# A minibinder for a Streptomycetaceae STAS domain-containing protein

Target sequence: MNEAGGTVPLNLSTRRVDGWALAEVAGELDLVTCSQLKGFVGEILADCREPVRLIVNLAEVTFCDAHGLGILAGIHGRARRQGHRVRFVCPEGPVRRLFRLLKGTHALPLYGTMGDALAANDDLM

Starting binder: SRARELIEKAQDVMSRFVADYNKLPDPSVDEVKREFARENGLTEEEFDRLLDIFIMVGEFGFEEVEKILQ

The predicted pose of the binder on its target:
């Protein structure tokens, strides 16, 4: 009965640009919401040609706890193992700085803006 | 089992670490990591191992990681 305004919903949408599937993520990534993101990305990967090119846009994510961190790291690791290309958009801030905990092969390929993520060239790197 | 206990420790440690990090107004991940590890009787190597297990659970799920760790 007292559900109004107590939880920030996770808003998820997808679109396609230049051969990339874009997962647009807004709100808080926590215990309540993180499985929703996992399922949403799973559906995107099922709908795309192989190998899939995916950008996860976190620019409107305002909070990320350990559950959110674990889900994002898992998405990245699974996608790499399955041969997909995944990029993450996350502007500078506390959420982006938390991702520095992930090092080596676990490090997220991070871009400050969607424009940077779309412009990057995998073949030159 | 030892594997289950290790996974549960990794999840607990990472939950507490990220909660501490998120309470700070302008945290440095490396500084918070070093302070947290020291306060919890962990070397940075032990913290990194628990972090690796935590990441594996995110990728493979609890049951699969338990099999891997035996």
């Amino acid at each position: 009965m007292n559900e109004a305004g107590g939880t920030v919903p996770l808003n998820l949408s997808t679109r396609r640009v230049d051969g990339w599937a874009l997962a647009e993520v807004a709100g808080e990534l926590d215990l309540v919401t993180c499985s929703q993101l996992k399922g949403f990305v799973g559906e995107i990967l099922a709908d795309c040609r192989e190998p899939v090119r995916l950008i996860v846009n976190l620019a409107e994510v305002t909070f990320c706890d350990a559950h959110g961190l674990g889900i994002l790291a898992g998405i990245h690791g699974r996608a790499r193992r399955q041969g997909h290309r995944v990029r993450f958009v996350c502007p500078e801030g506390p959420v982006r700085r938390l991702f520095r905990l992930l090092k080596g092969t676990h490090a997220l390929p991070l871009y400050g803006t969607m424009g940077d993520a779309l412009a990057a060239n995998d073949d030159l790197m | 089992s030892r594997a289950r206990e290790l996974i549960e420790k990794a999840q607990d440690v990472m939950s507490r670490f990220v909660a501490d990090y998120n309470k700070l107004p302008d945290p440095s991940v490396d500084e918070v990591k070093r302070e947290f590890a020291r306060e919890n009787g962990l070397t940075e190597e032990e913290f990194d191992r628990l972090l690796d297990i935590f990441i594996m659970v995110g990728e493979f799920g609890f049951e699969e990681v338990e099999k891997i760790l035996q």

All structures and outcomes here are computed rather than measured, with each effect drawn from comparing predicted interfaces.

## Binder helices 1 and 3

For binding to the target, Y21N+E59Q is predicted to be strongly detrimental. The binder's Y21, in helix 1, packs against target P94 and L98 and hydrogen bonds to their backbones, whereas N21 only links its own backbone to target R97. In helix 3, neutral Q59 gives up the salt bridge from E59 to target R81 and lies against G74 instead. Either loss could be responsible. The starting binder remains the working design.

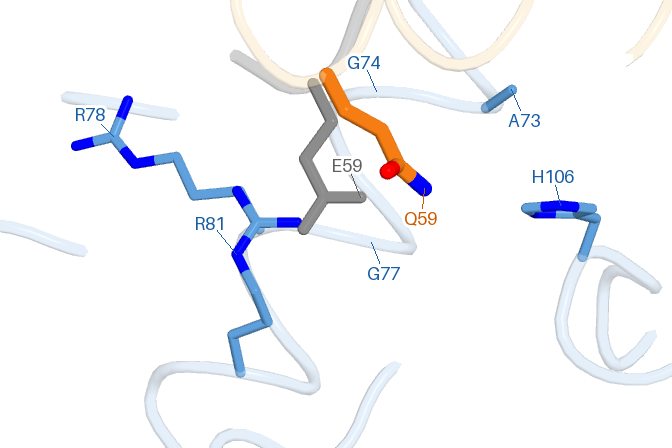
E59Q beside target G74, G77, R78 and R81, with the old side chain gray, the new one orange and target residues blue. Only one of the repeated predictions is pictured each time, with dashes for its possible hydrogen bonds; the text follows the consensus of the predictions, so the two can differ.

The next variant, S15P+I55V+E59I, is predicted to reduce binding and is set aside. In helix 3, the binder's I55 covers target A73, L102 and H106, but the shorter valine reaches only H106. I59 still rests on target G77 but has no charge to pair with R81. P15 moves closer to target A66, though proline lacks a backbone NH and may strain the binder's first helix.

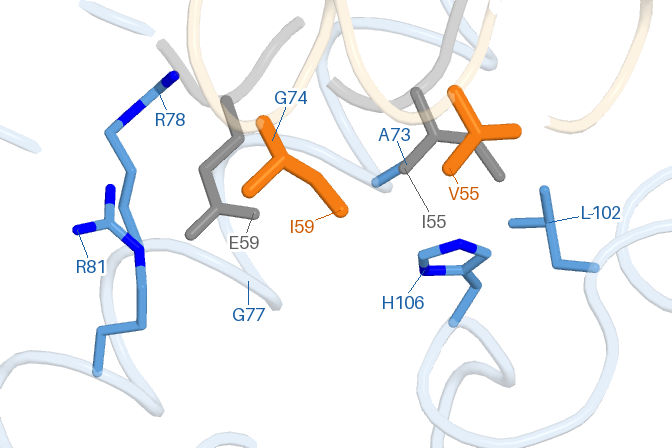
E59I and I55V near target A73, G77, R81, L102 and H106.

Judged against the working design, K33E+F54W confers diminished predicted binding. E33, in binder helix 2, gains a salt bridge to target K103, and W54 extends the packing of F54 from target A66 and G70 to L69 and L102. Meanwhile, binder V18 leaves target L98, and Y21 leaves P94. The larger ring may be shifting its neighbors, although the contacts do not establish this. Neither swap is kept.

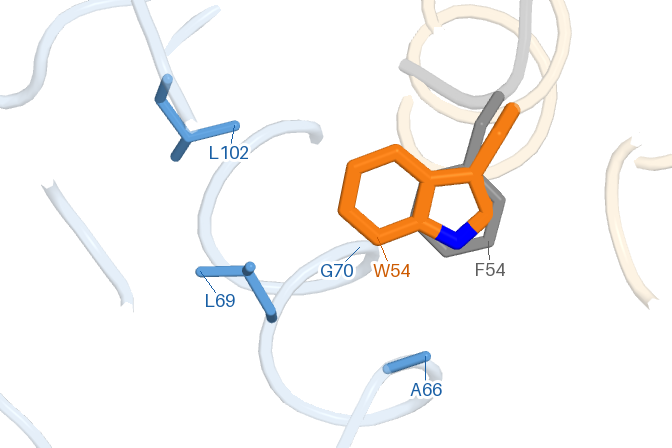
F54W among target A66, L69, G70 and L102.

The D26N+E59R+F60Q variant's predicted affinity stays about level, so the working design stands. In the binder's loop, N26 replaces a salt bridge to target R97 with a hydrogen bond. Q60 loses the packing of F60 on target R81. R59 turns toward target A73 and H106 while its backbone bonds to R81. This new packing may offset the losses, and the salt bridge at position 59 appears dispensable in this combination.

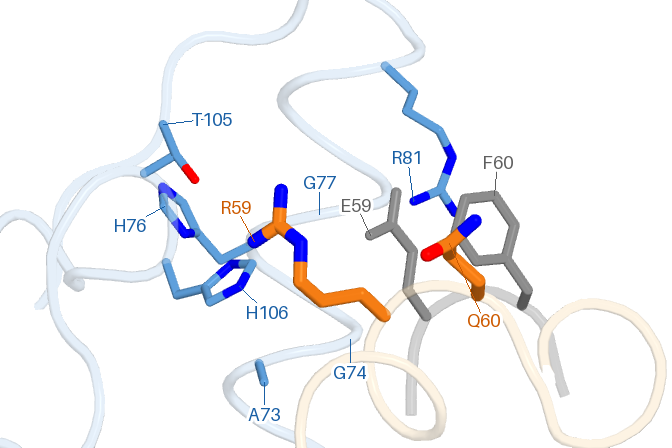
E59R and F60Q near target A73, R81 and H106.

## Around target R97, L98 and L101

Predicted binding, given P27Y+F47V+F60L, stays about level. Binder position 27 holds target R97 through its backbone, which tyrosine can do as well as proline. In helix 3, V47 no longer reaches target L101 and L60 only grazes R81. The binder's Y21 shifts from P94 toward R97 and L101, perhaps compensating. The swaps are not carried forward.

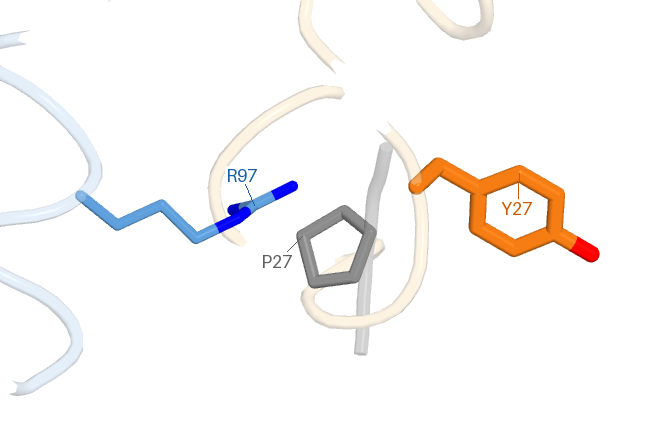
P27Y beside target R97, with the old binder laid onto the new pose.

Y21K+V29T+F60I is predicted to be strongly detrimental and is discarded. The model cannot place this binder with confidence, so no new contacts can be read. Lysine brings a charge to where the binder's ring met target P94 and L98, threonine adds a hydroxyl where V29 of helix 2 met L101, and isoleucine replaces the ring against R81. Added polarity beside the leucines is a plausible but unproven cause.

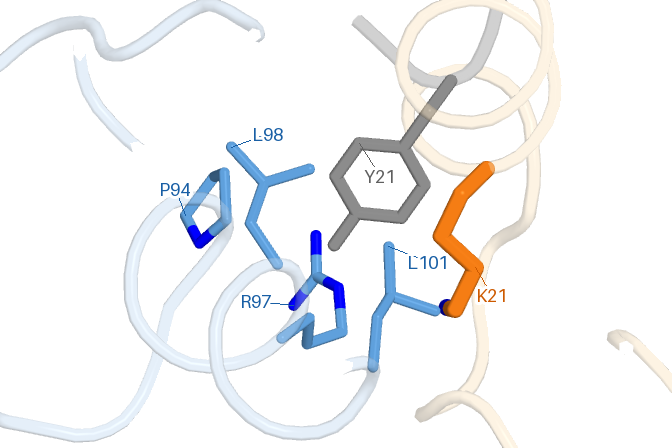
Y21K with target P94, R97, L98 and L101.

The prediction for V18L+P27A+I55E is little change in binding, and the working design is retained. In binder helix 1, V18 packs on target D65, A66 and L98, while L18 keeps A66 and reaches L69. A27 preserves the backbone bond to target R97. E55 loses target A73 but still lies along L102 and H106 and bonds to the backbone of K103, suggesting that a long side chain can serve here even with a charged tip.

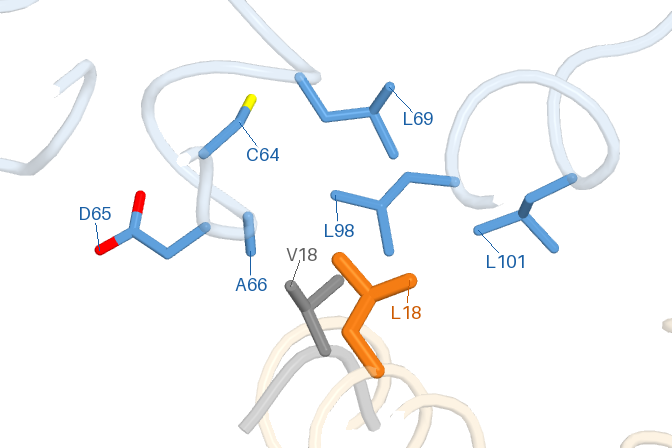
V18L near target D65, A66, L69 and L98.

## Binder helix 1 and its neighbors

Judged against the working design, Q11D+Y21F confers improved predicted binding. The binder's Q11 makes no lasting contact, but D11 hydrogen bonds to target H67, a natural partner for a carboxylate. F21 lacks the tyrosine hydroxyl and loses the bonds to the target backbone, yet its ring packs against R97 and L98. Elsewhere, binder F54 picks up H67, and the backbones of P25 and G58 bond to target R97 and K38, respectively. The credit cannot be divided between the swaps, and both enter the working design.

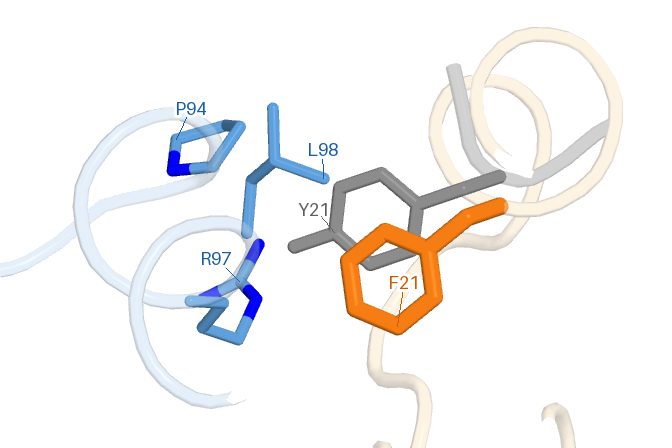
Y21F beside target P94, R97 and L98.

The V18S+L51W variant's predicted affinity sinks far below that of the working design, which is unchanged. S18 bonds to the backbone of target A66 but gives up the valine's packing on D65 and L98. In helix 3, W51 keeps target L101 and adds L69, while binder F47, D52 and F54 lose their contacts with L101, H106 and G70, respectively. A small polar residue may underfill one site as a bulky ring crowds the other.

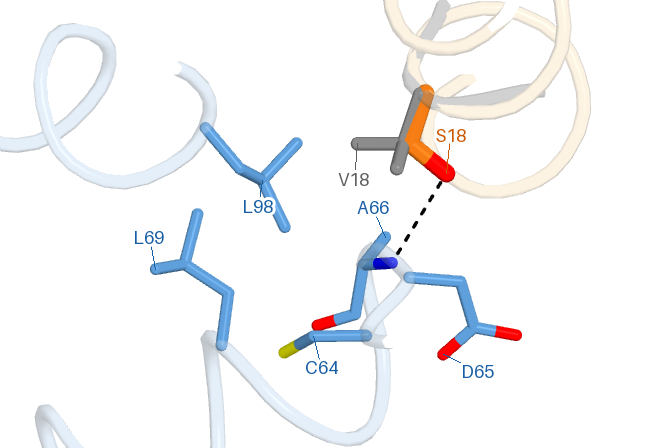
V18S near target D65, A66, L69 and L98.

Predicted binding, given M14R+V29I, drops sharply, and the pair is rejected. The binder's M14 lightly brushes target A66 and L101, and V29 sits against R100 and L101. Arginine would bring a charge near this largely nonpolar surface, and isoleucine needs more room than valine. No reliable bound structure emerges, so contacts cannot distinguish these explanations.

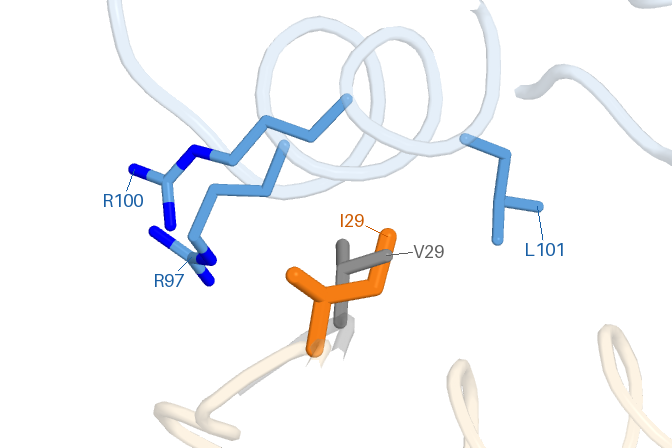
V29I with target R97, R100 and L101.

For binding to the target, S15P+F21I is predicted to be detrimental and is not adopted. I21 keeps target L98 but loses the ring's packing on R97. P15 again rests on target A66, and the nearby bond from binder D11 to H67 disappears. Both variants containing P15 fare worse, which fits a disturbed helix, although neither tests proline alone.

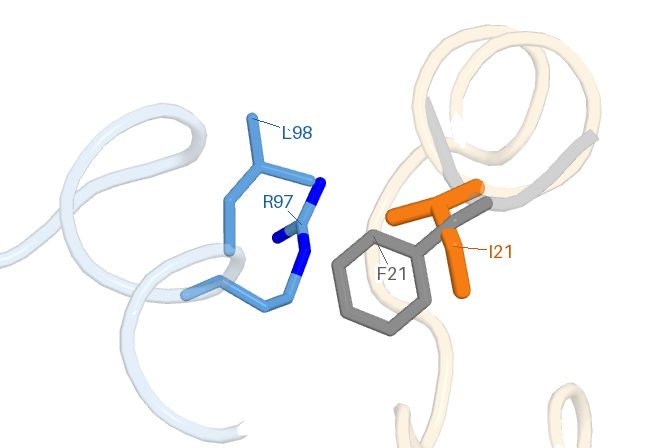
F21I beside target R97 and L98.

## Binder helix 3 and the loop

D20A+P27K+F54H is predicted to enhance binding. The binder's F54 packs on target A66, H67 and G70, whereas the smaller, polar H54 keeps A66 and hydrogen bonds to its backbone. In the loop, P27 has only a faint contact with target R97, but K27 bonds to it through the backbone, as F21 and L24 now do too. Position 20 has no steady target contact before or after, though alanine generally favors a helix. Any of these changes may contribute, and all three swaps join the working design.

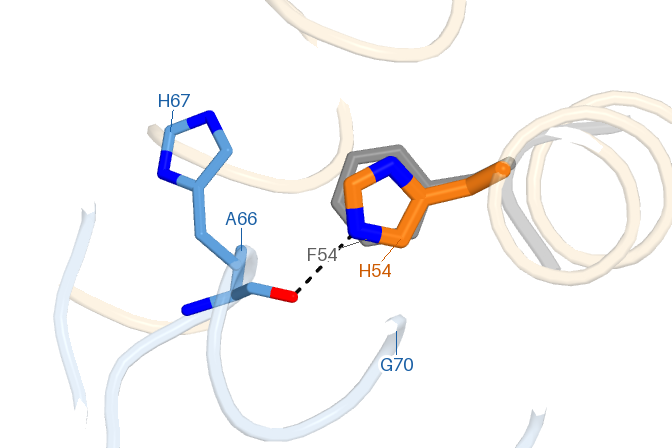
F54H beside target A66, H67 and G70.

Judged against this working design, N22R+E59Y confers diminished predicted binding and is dropped. R22, in binder helix 1, keeps the bond to the backbone of target C64 and adds packing on F63. Y59 still covers target G74, G77 and R78, but the salt bridge to R81 becomes a hydrogen bond, and binder F60 comes away from R81. A looser hold on that arginine may outweigh the added packing.

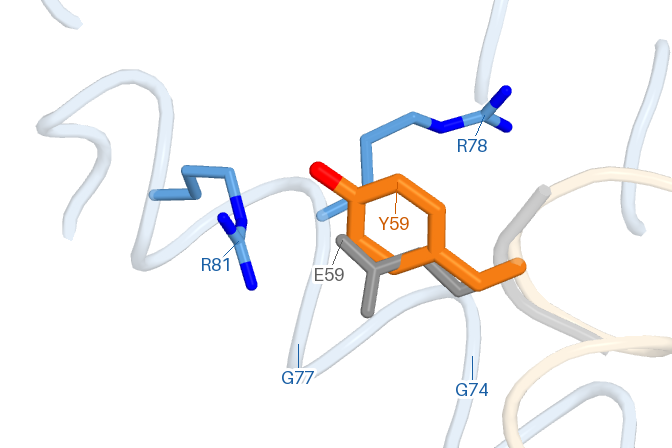
E59Y near target G74, G77, R78 and R81.

The F21V+L51F variant's predicted affinity stays roughly level, leaving the working design in place. V21 keeps its packing on target L98 and its backbone bond to R97 but no longer packs on that arginine, which binder V29 now touches. F51 spans target L101 and L102, where leucine reached only L101. These gains may balance the smaller side chain, so a ring at position 21 is not always required.

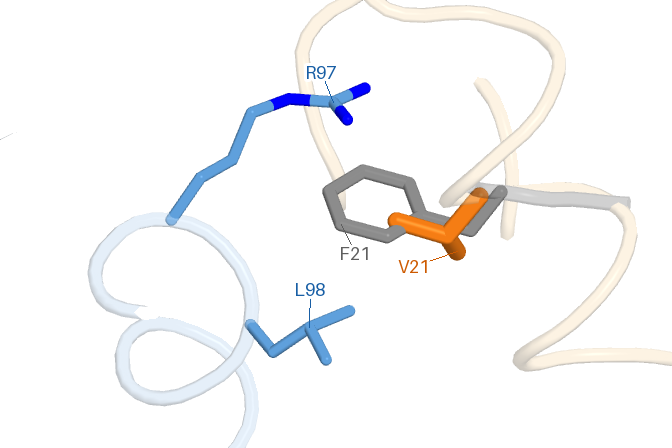
F21V beside target R97 and L98.

Predicted binding, given D11F+H54K+E59K, drops steeply, and none of the swaps is kept. F11 packs on target H67 in place of a hydrogen bond. K54 bonds to H67 but gives up the backbone of A66. K59 abandons target R81 for A73, T105 and H106, and binder G58 loses its bond to K38. Adding positive charge against an arginine-rich surface may be costly, though the earlier tolerance of R59 argues against charge as the whole explanation.

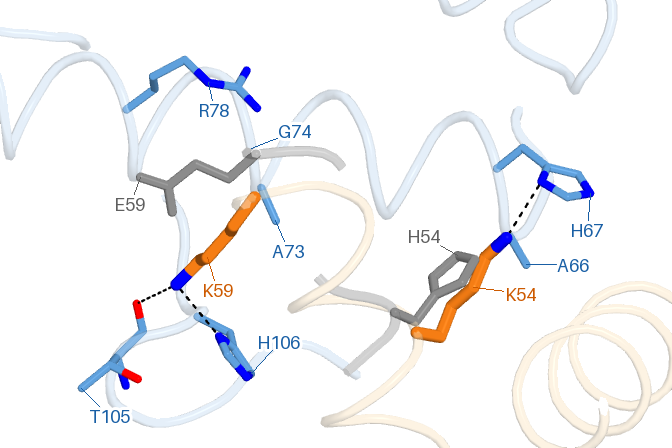
E59K and H54K near target A66, H67, A73, R78, T105 and H106.

For binding to the target, D11Y+H54L is predicted to be about neutral, so the working design stays. Y11 packs on target H67, and L54 packs on A66 and G70. Both trade a hydrogen bond for surface contact, suggesting that packing can stand in for these bonds. An aromatic residue at binder position 11 is therefore unlikely to explain the previous decline by itself.

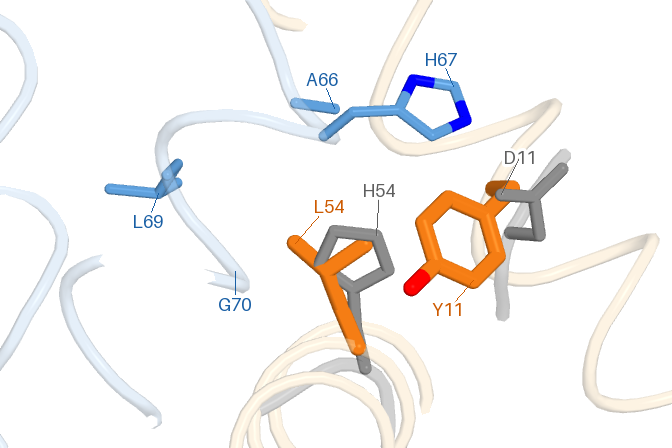
H54L and D11Y near target A66, H67, L69 and G70.

F21V+L24I+E59H is predicted to reduce binding greatly and is not retained. V21 makes the same contacts as before, but in the binder's loop I24 and P25 lose their backbone bonds to target R97. H59 rests on target G74 and G77 and bonds to the backbone of A73, leaving R78 and R81. Since V21 was tolerated alongside F51, the decline may reflect the other swaps or the absence of that compensating ring.

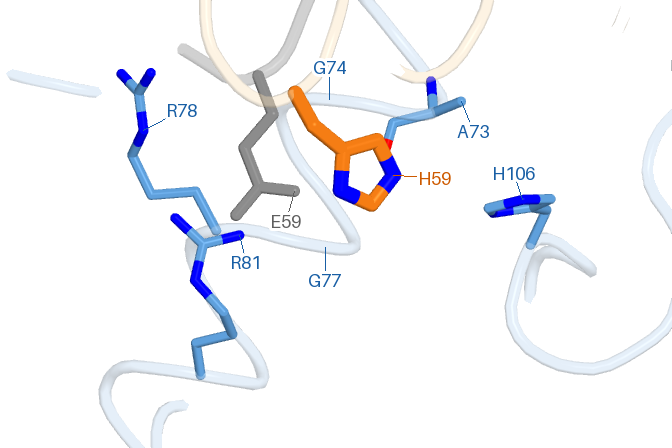
E59H near target A73, G74, G77, R78 and R81.

## The interface as a whole

The best design carries Q11D+D20A+Y21F+P27K+F54H. Its interface is modelled with confidence, and its predicted binding is far better than that of the starting binder.

Final binder: SRARELIEKADDVMSRFVAAFNKLPDKSVDEVKREFARENGLTEEEFDRLLDIHIMVGEFGFEEVEKILQ

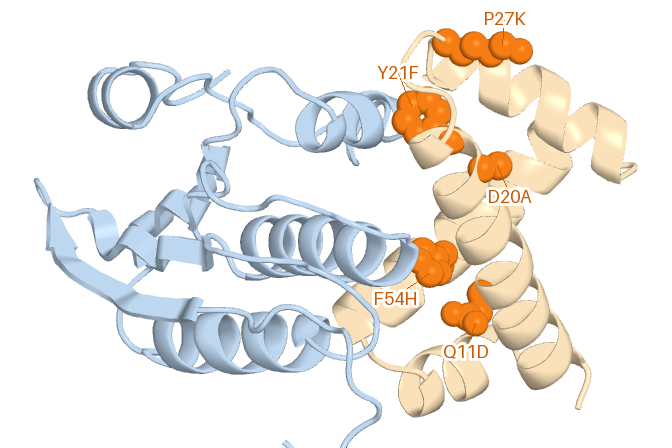
The whole final complex, with the target pale blue, the binder pale orange and the side chains that differ from the start as orange spheres.

The predictions favor a nonpolar core over target A66, L98, L101 and L102, supplied by binder F17, V18, F21, V29, F47, L51 and I55. Position 21 does best with phenylalanine, position 18 accepts valine or leucine, and position 29 is safest left as valine. Position 55 appears to need enough length to reach L102.

Around that core, the predictions favor polar partners. Binder D11 meets target H67 and H54 meets the backbone of A66, although tyrosine and leucine together serve about as well. Target R97 is held by binder backbone at 21, 24, 25 and 27, which probably explains why position 27 tolerates varied side chains. Glutamate is the preferred choice at 59, opposite target R81, since only the variant with arginine there keeps pace.

The changes to avoid, each seen only in combination with others, are proline at 15, arginine at 14, serine at 18, asparagine or lysine at 21, lysine at 54, and tryptophan at 51 or 54. Against this target, the predictions favor side chains that fit while preserving their neighbors' contacts over those that simply touch more of the surface.